# Shaping a minibinder against a flavodoxin-like domain

The target is a flavodoxin-like domain-containing protein from Spirochaetia, and the sequence shown may be just one domain of it.

Target: MAKTLIIYATKYGTTETCATLLQKHLQDGAVLQNLAQQSKADLDAYDTVVLGGAVYAGRANGRLRRFCSANEQALLSKRLGLFLCMMEEGDGAVKQLEQNYSQALREKALVMDYFGGEFLFSKMGWLARKIIKMMSKGDEDVHNIREDAIKAFAEVLNR

One side of the binding site is rich in positive charge, with Lys11, Arg59, Arg63 and Arg66. The other is largely hydrophobic, with Phe119, Phe121, Met124 and a helix bearing Ala128, Ile131, Ile132 and Met135. Tyr56 and Ala57 lie between them. The binder, 63 residues long, meets this surface mainly with its second helix.

Starting binder: MTREERHQRVREIFLRAAERAVQALHREFGLSDEELANVRIEVEDEANFLIALTQFLLDRRHQ

The predicted pose of the binder on its target:
């Protein structure tokens, strides 16, 4: 039986990709839950909970923020992992993590990290693609997922 | 215009438009509190994505 629930919000699939990679490295198995498909979780069924989302313009997905706010008390009783996907790196990425998870969740978490990000122009809607074409020298997807960070994150949870 | 000023200006443009859209939808269709909260989340998430994309592309133009 899986011991971990990975709860995530994703707009264009990058966070789902990261959650799937994390799942692959968790020794006791994990179930993935996309908040767009199922907004409520049976947290009592799991010992470990991982929360993930993406940051745009300094804000994590609204679905993730709403879930964390509504379930903070229950989440504080779990082994927690926290991640965010973003294009920003370094100290800026650390600030994004700190600004988008409550202090209580961050203090409880066994591990918290950023997994990098993508701009998947091929999956964007009509308006975004038109803006890209007008402003950009190219429209090739940008891939910047931090796979080694995902592996290290899983190693902490596997202890 | 500094990078920070440019980024803040982009944010202001999109967040103002997003709030106007949310309020217009509420006014037009009389949304319940729950419906309004859900619409706001979706509209704001889209605005935040467009802000991030526009900031990224403007930063690339400055390279």
């Amino acid at each position: 039986m899986a011991k971990t629930l990975i709860i995530y919000a994703t707009k264009y699939g990058t966070t789902e990709t990261c959650a799937t990679l994390l799942q692959k490295h968790l020794q006791d198995g994990a179930v993935l839950q996309n908040l767009a498909q199922q907004s409520k979780a049976d947290l009592d069924a799991y010992d470990t909970v991982v929360l993930g989302g993406a940051v745009y313009a300094g804000r994590a997905n609204g679905r993730l923020r709403r879930f964390c706010s509504a379930n903070e008390q229950a989440l504080l009783s779990k082994r927690l992992g926290l991640f965010l996907c973003m294009m920003e790196e370094g100290d800026g990425a650390v600030k994004q993590l700190e600004q988008n998870y409550s202090q209580a969740l961050r203090e409880k978490a066994l591990v918290m990290d950023y997994f990098g990000g993508e701009f998947l122009f091929s999956k964007m809607g009509w308006l975004a693609r038109k803006i890209i074409k007008m402003m950009s020298k190219g429209d090739e997807d940008v891939h910047n997922i931090r796979e080694d960070a995902i592996k290290a994150f899983a190693e902490v949870l596997n202890r | 215009m500094t990078r920070e000023e440019r980024h803040q200006r982009v944010r202001e443009i999109f967040l103002r438009a997003a709030e106007r859209a949310v309020q217009a939808l509420h006014r037009e269709f009389g949304l319940s509190d729950e419906e309004l909260a859900n619409v706001r989340i979706e509209v704001e998430d889209e605005a935040n994505f467009l802000i991030a994309l526009t900031q990224f592309l403007l930063d690339r133009r400055h390279q």

All structures and binding effects here are computed predictions, and none is an experimental measurement. Each trial makes one substitution in the incumbent, the best design so far, and is judged against it.

## Glu46 to Gln

The binder's Glu46, in the second helix, forms a salt bridge with the target's Lys11. Is changing it to Gln bad news for predicted binding?

No, it is neither good nor bad. Gln hydrogen-bonds to the same lysine, although the binder's Phe49 loses contact with that residue. A neutral polar partner seems sufficient, and the starting design remains the incumbent.

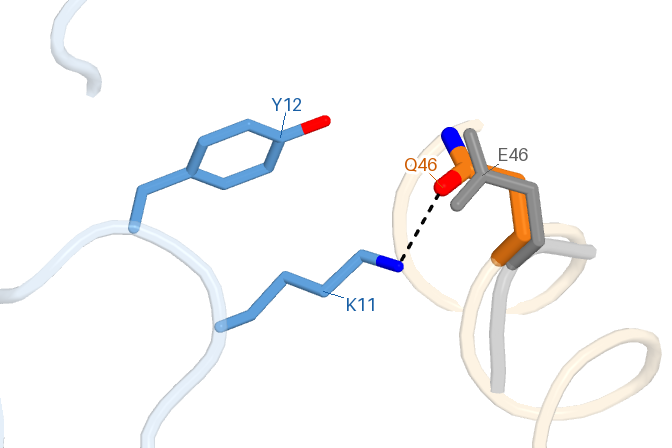
Glu46 to Gln near the target's Lys11 and Tyr12, with the old side chain gray, the new one orange and target residues blue. Here and below, any dashes link polar atoms that lie close in one sampled model; the text follows the consensus of the predictions, so the two can differ.

## Ile51 to Tyr

Further along the helix, Ile51 rests against the target's Ala57. With Tyr here, does predicted binding go up, go down or stay flat?

Down. The variant cannot be placed on the target with confidence, so there are no reliable contacts to read. The aromatic ring may be too bulky for this spot, and Ile stays.

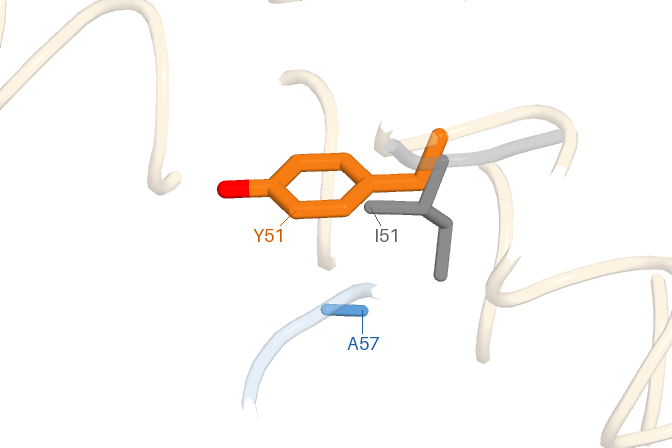
Ile51 to Tyr, beside the target's Ala57.

## Arg61 to Ile

Near the binder's C-terminus, Arg61 only grazes the target's Met135. True or false: with Ile here, the binder is predicted to bind less well than the incumbent?

False; it does about as well. Ile packs against Met135, while the binder's Arg60 loses its hydrogen bond to the target's Ser136. The changes may cancel, or both may be minor. Arg61 stays.

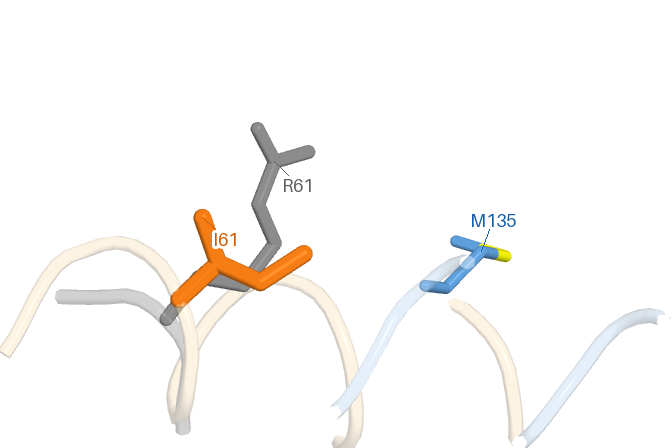
Arg61 to Ile, beside the target's Met135.

## Arg60 to Tyr

The binder's Arg60 hydrogen-bonds to Ser136 in a target loop. What is the predicted effect of Tyr here?

Neutral. Tyr finds no lasting contact, which suggests the hydrogen bond contributes little, as is common where water competes for polar groups. The incumbent stands.

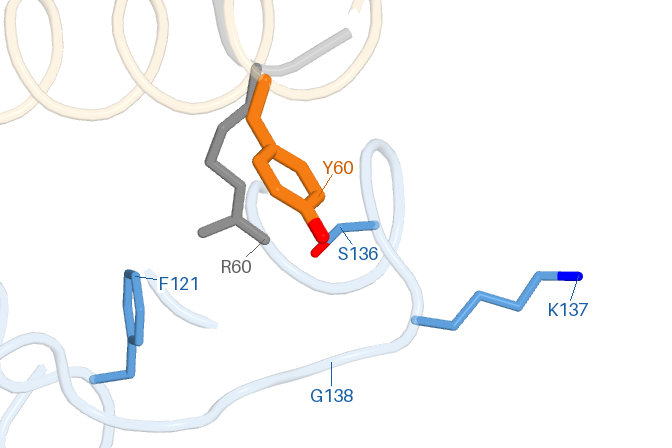
Arg60 to Tyr, with the target's Phe121, Ser136, Lys137 and Gly138.

## Asp45 to Asn

The binder's Asp45 lies against the target's Asn61 and hydrogen-bonds to the backbone of Gly62. Is Asn good or bad for predicted binding?

Neither. Asn preserves both contacts and adds a hydrogen bond to Asn61, while the binder's Phe49 and Arg60 let go of Lys11 and Ser136, respectively. Shape and hydrogen bonding appear to matter more than charge here. Asp stays.

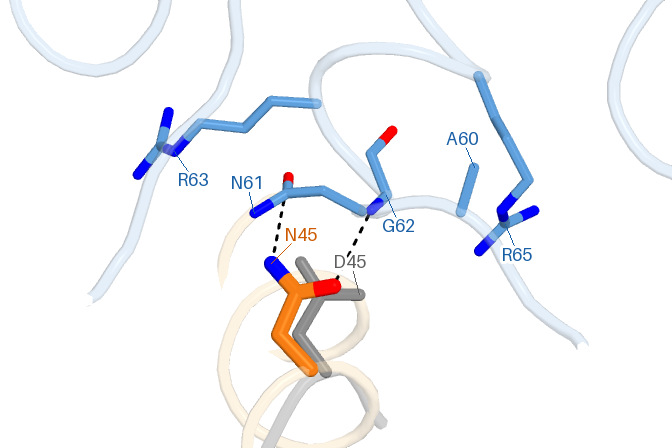
Asp45 to Asn, with the target's Ala60, Asn61, Gly62, Arg63 and Arg65.

## Leu50 to Ile

The binder's Leu50 just brushes Ala128 on the target's hydrophobic helix. Does Ile improve predicted binding?

No, it stays about the same. Ile packs against the target's Ala128 and Ile131, but extra contact at this spot apparently earns little. Leu stays.

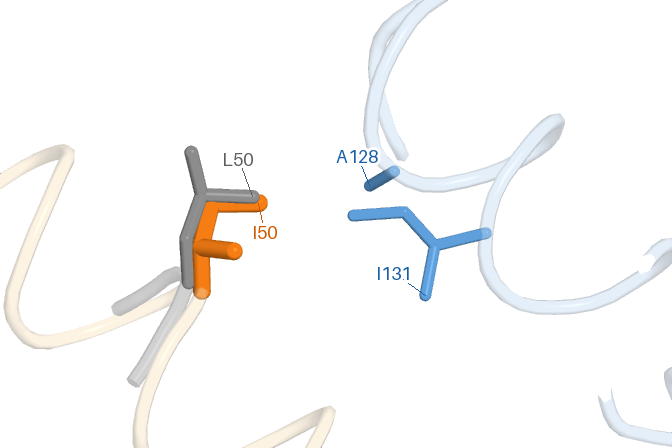
Leu50 to Ile, beside the target's Ala128 and Ile131.

## Asn48 to Ser

The binder's Asn48 sits against the target's Tyr56 and Ala57. Would Ser be bad news for predicted binding?

No, nor good news. The smaller Ser touches only Tyr56. Elsewhere, the binder's Glu44 gains a salt bridge to the target's Arg59, and Arg60 loses its bond to Ser136. Asn seems to offer little that Ser cannot, and the incumbent holds.

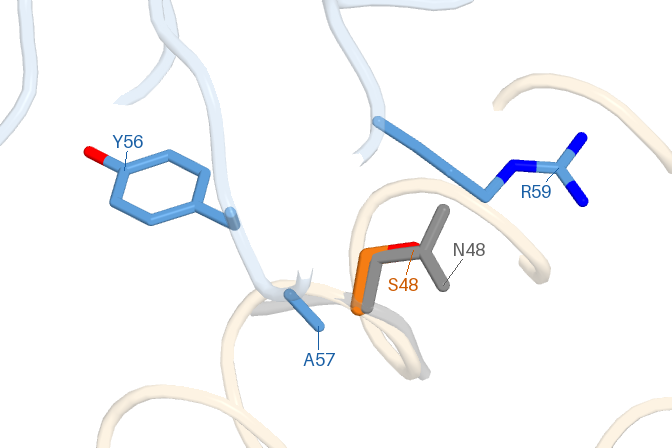
Asn48 to Ser, with the target's Tyr56, Ala57 and Arg59.

## Ile41 to Met

Early in the second helix, the binder's Ile41 packs against the target's Gly62 and Arg66. Up, down or flat: where does Met take predicted binding?

Up. Met keeps both contacts and reaches the target's Arg63 too, although the binder's Arg60 again loses Ser136. A long, flexible chain probably fits better over the glycine and along the arginines' hydrocarbon stems. The Met41 design becomes the incumbent.

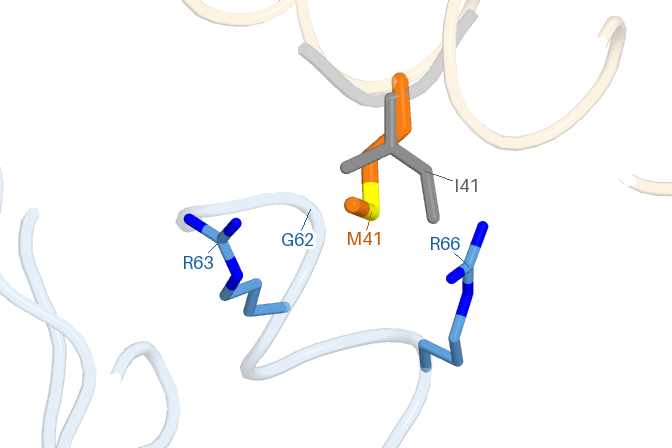
Ile41 to Met, with the target's Gly62, Arg63 and Arg66.

## Ala52 to Gly

The binder's Ala52 presses its methyl group against the target's Tyr56. True or false: Gly here weakens predicted binding?

True. Gly loses that packing and makes only glancing contact with the target's Ala57 and Phe119. Removing the side chain likely leaves a gap, and glycine also tends to destabilize helices. Ala stays.

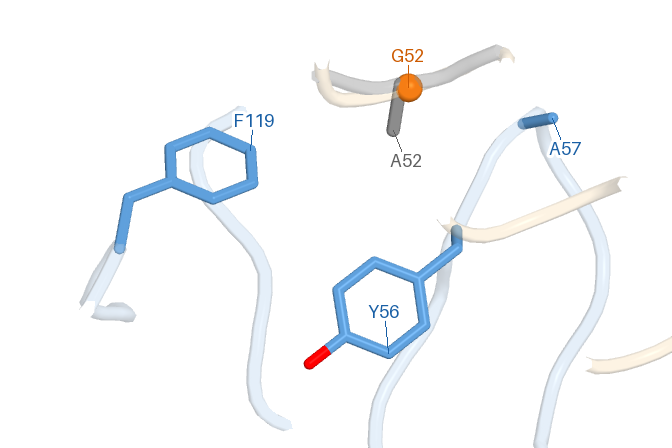
Ala52 to Gly, with the target's Tyr56, Ala57 and Phe119.

## Asn48 to Tyr

The binder's Asn48 still touches the target's Tyr56 and Ala57. What verdict describes the predicted effect of Tyr?

Positive. Tyr keeps both contacts and extends to the target's Arg59. The binder's Arg11 regains a hydrogen bond to the Ala57 backbone, and Glu44 pairs with Arg59. That salt bridge also appeared with Ser48, to no benefit, so the ring's broader packing is the likelier cause. Tyr48 joins Met41 in the incumbent.

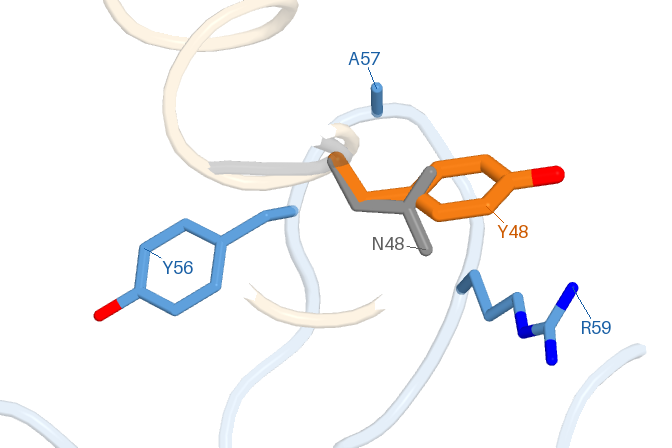
Asn48 to Tyr, with the target's Tyr56, Ala57 and Arg59.

## Ala37 to Gly

Near the start of the second helix, the backbone of Ala37 hydrogen-bonds to the target's Arg66. Good or bad for predicted binding: Gly in its place?

Neither. Gly makes only faint contact with Arg66, so the bond seems dispensable, perhaps because other binder residues also hold that arginine. Ala stays.

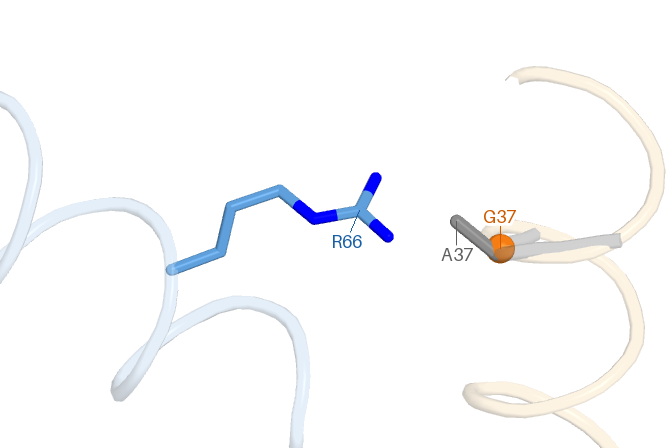
Ala37 to Gly, beside the target's Arg66.

## Met41 to Val

The binder's Met41 spans the target's Gly62, Arg63 and Arg66. Is Val expected to bind better?

No, far worse. Val loses Arg63. Further off, the binder's Phe49 loses the target's Phe119, and Leu50 and Leu53 both lose Ala128, although Asp45 gains a salt bridge to Arg59. Ile also missed Arg63, so that loss may be only part of the story: the shorter Val may change how the whole helix sits. Met stays.

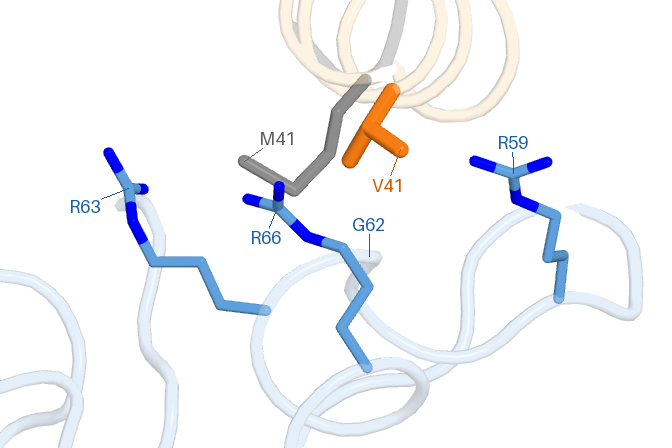
Met41 to Val, with the target's Arg59, Gly62, Arg63 and Arg66.

## Thr54 to Ser

The binder's Thr54 leans on the target's Met135. Is trimming it to Ser bad news for predicted binding?

No, it makes little difference. Ser hardly reaches Met135, but the binder's Leu57 and Leu58 also cover that methionine, which may be why the methyl group is not missed. Thr stays.

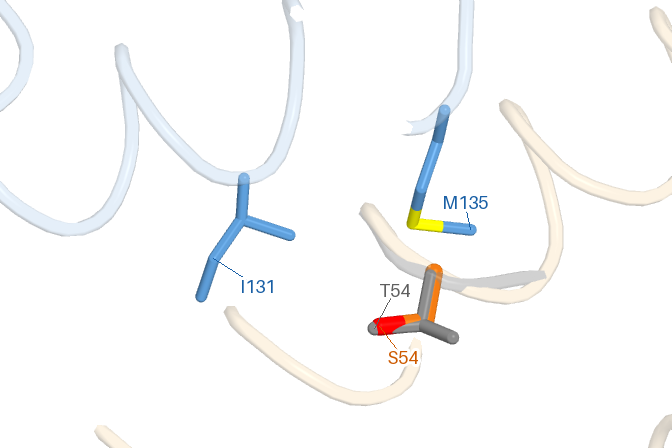
Thr54 to Ser, beside the target's Ile131 and Met135.

## Ala52 to Glu

The binder's Ala52 packs against the target's Tyr56. With Glu, is predicted binding up, down or flat?

Flat. Glu touches the target's Tyr56 and Phe119 and hydrogen-bonds to the Ala57 backbone. Meanwhile, the binder's Phe49, Phe56 and Leu57 lose Phe119, Val142 and Phe121, respectively, so gains and losses may balance. Unlike Gly, Glu preserves the Tyr56 packing and suits a helix. Ala stays.

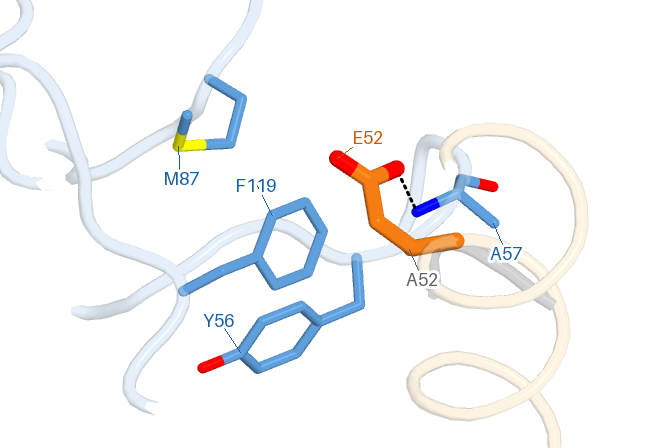
Ala52 to Glu, with the target's Tyr56, Ala57, Met87 and Phe119.

## Leu50 to Glu

In the incumbent, Leu50 packs against the target's Ala128. True or false: Glu here lowers predicted binding?

False; it is about level. Glu makes no stable contact, and the binder's Leu53 also loses Ala128, while Asp45 picks up the target's Arg59 and Ala52 picks up Ala57. Tolerance of both Ile and Glu suggests a rim position where a charge can face water. Leu stays.

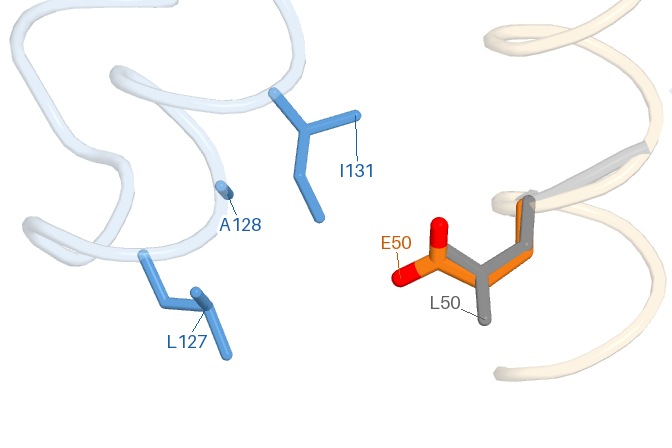
Leu50 to Glu, with the target's Leu127, Ala128 and Ile131.

## Thr54 to Val

The binder's Thr54 touches the target's Met135. How does Val, similar in shape but nonpolar, affect predicted binding?

Neutral. Val keeps the contact, while the binder's Leu57 loses the target's Phe121. With Ser, Thr and Val all comparable, polarity seems unimportant here. Thr stays.

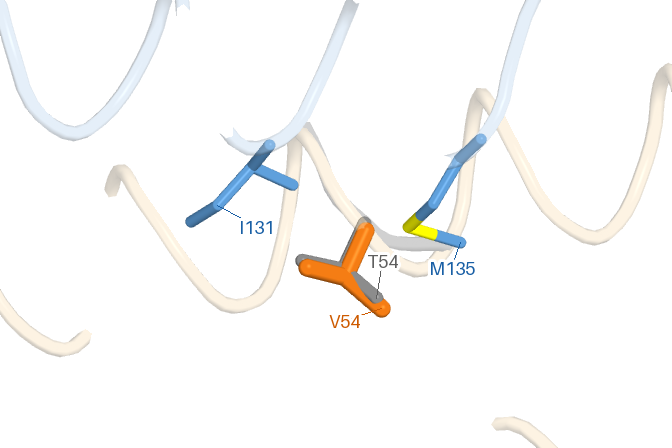
Thr54 to Val, beside the target's Ile131 and Met135.

## Leu25 to Arg

Leu25, in the binder's first helix, has no consistent contact with the target. Is Arg there good or bad for predicted binding?

Good. Arg makes no steady contact either, but the binder's Phe14 now packs against the target's Ile131 and Asp45 pairs with Arg59, while Leu57 loses Phe121. These contacts do not clearly explain the gain, which may come indirectly from how the binder's helices settle together. Arg25 joins the incumbent.

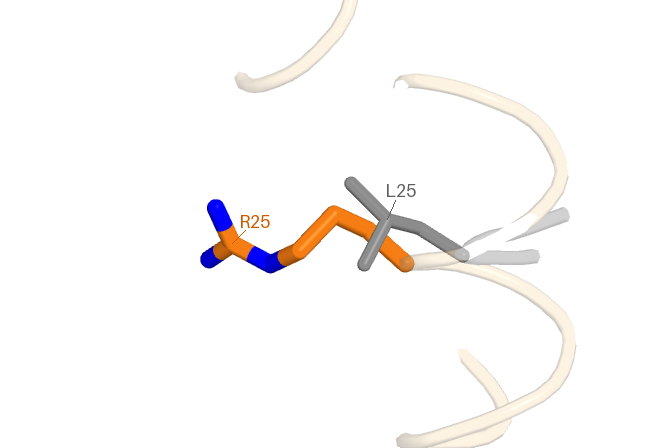
Leu25 to Arg, with no target residue close enough to be drawn.

## Arg60 to Ile

The binder's Arg60 now only skims the target's Phe121 and Val142. Does Ile raise predicted binding?

No, it changes little. Like Tyr before it, Ile makes no lasting contact, suggesting that this position lies outside the interface's core. Arg stays.

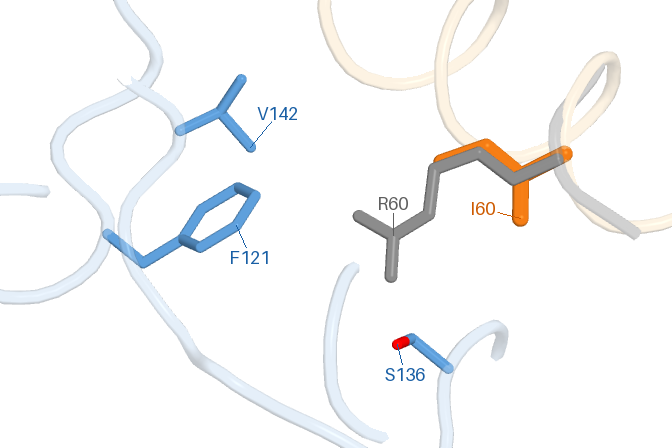
Arg60 to Ile, with the target's Phe121, Ser136 and Val142.

## Arg61 to Ala

In the incumbent, Arg61 packs against the target's Met135. Is Ala bad news for predicted binding?

No, it is neither good nor bad. Ala gives up the contact at no evident cost. Since Ile was also neutral, touching Met135 from here appears optional. Arg stays.

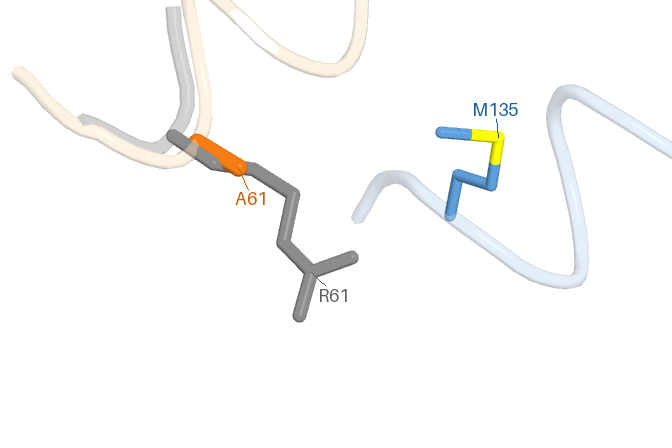
Arg61 to Ala, beside the target's Met135.

## What this target wants

The best design carries Leu25 to Arg, Ile41 to Met and Asn48 to Tyr. It is predicted to bind far better than the starting design, with a confidently modelled interface.

Final binder: MTREERHQRVREIFLRAAERAVQARHREFGLSDEELANVRMEVEDEAYFLIALTQFLLDRRHQ

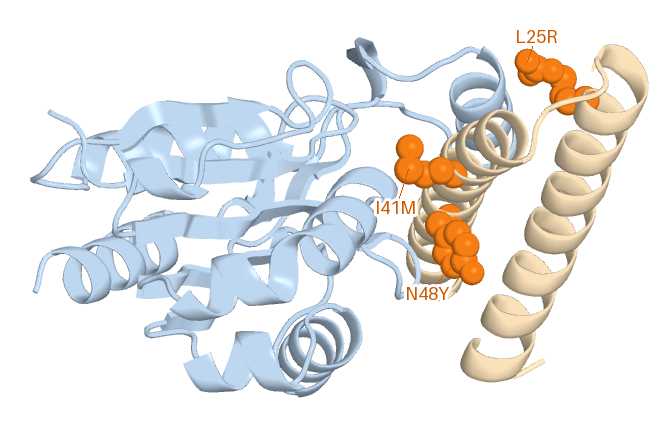
The final complex, with the target pale blue, the binder pale orange and side chains that differ from the start shown as orange spheres.

The predictions favor a long, flexible, nonpolar side chain at binder position 41, lying across the target's Gly62, Arg63 and Arg66, and an aromatic ring at 48, covering Tyr56, Ala57 and Arg59. They also favor Arg over Leu at 25, for reasons that remain uncertain.

The binder's Phe49, Leu53, Phe56, Leu57 and Leu58 cover the hydrophobic side of the site, while Glu42, Glu44, Asp45 and Glu46 pair with the target's positive charges. Of these, only 45 and 46 are varied, and each accepts a neutral amide; the case for the others rests on modelled contacts alone. Positions 37, 50, 54, 60 and 61 tolerate every substitution tried, so an added contact there need not mean a better design.

What the predictions disfavor is a short, branched Val at 41 above all, along with a bulky Tyr at 51 and the loss of the side chain at 52.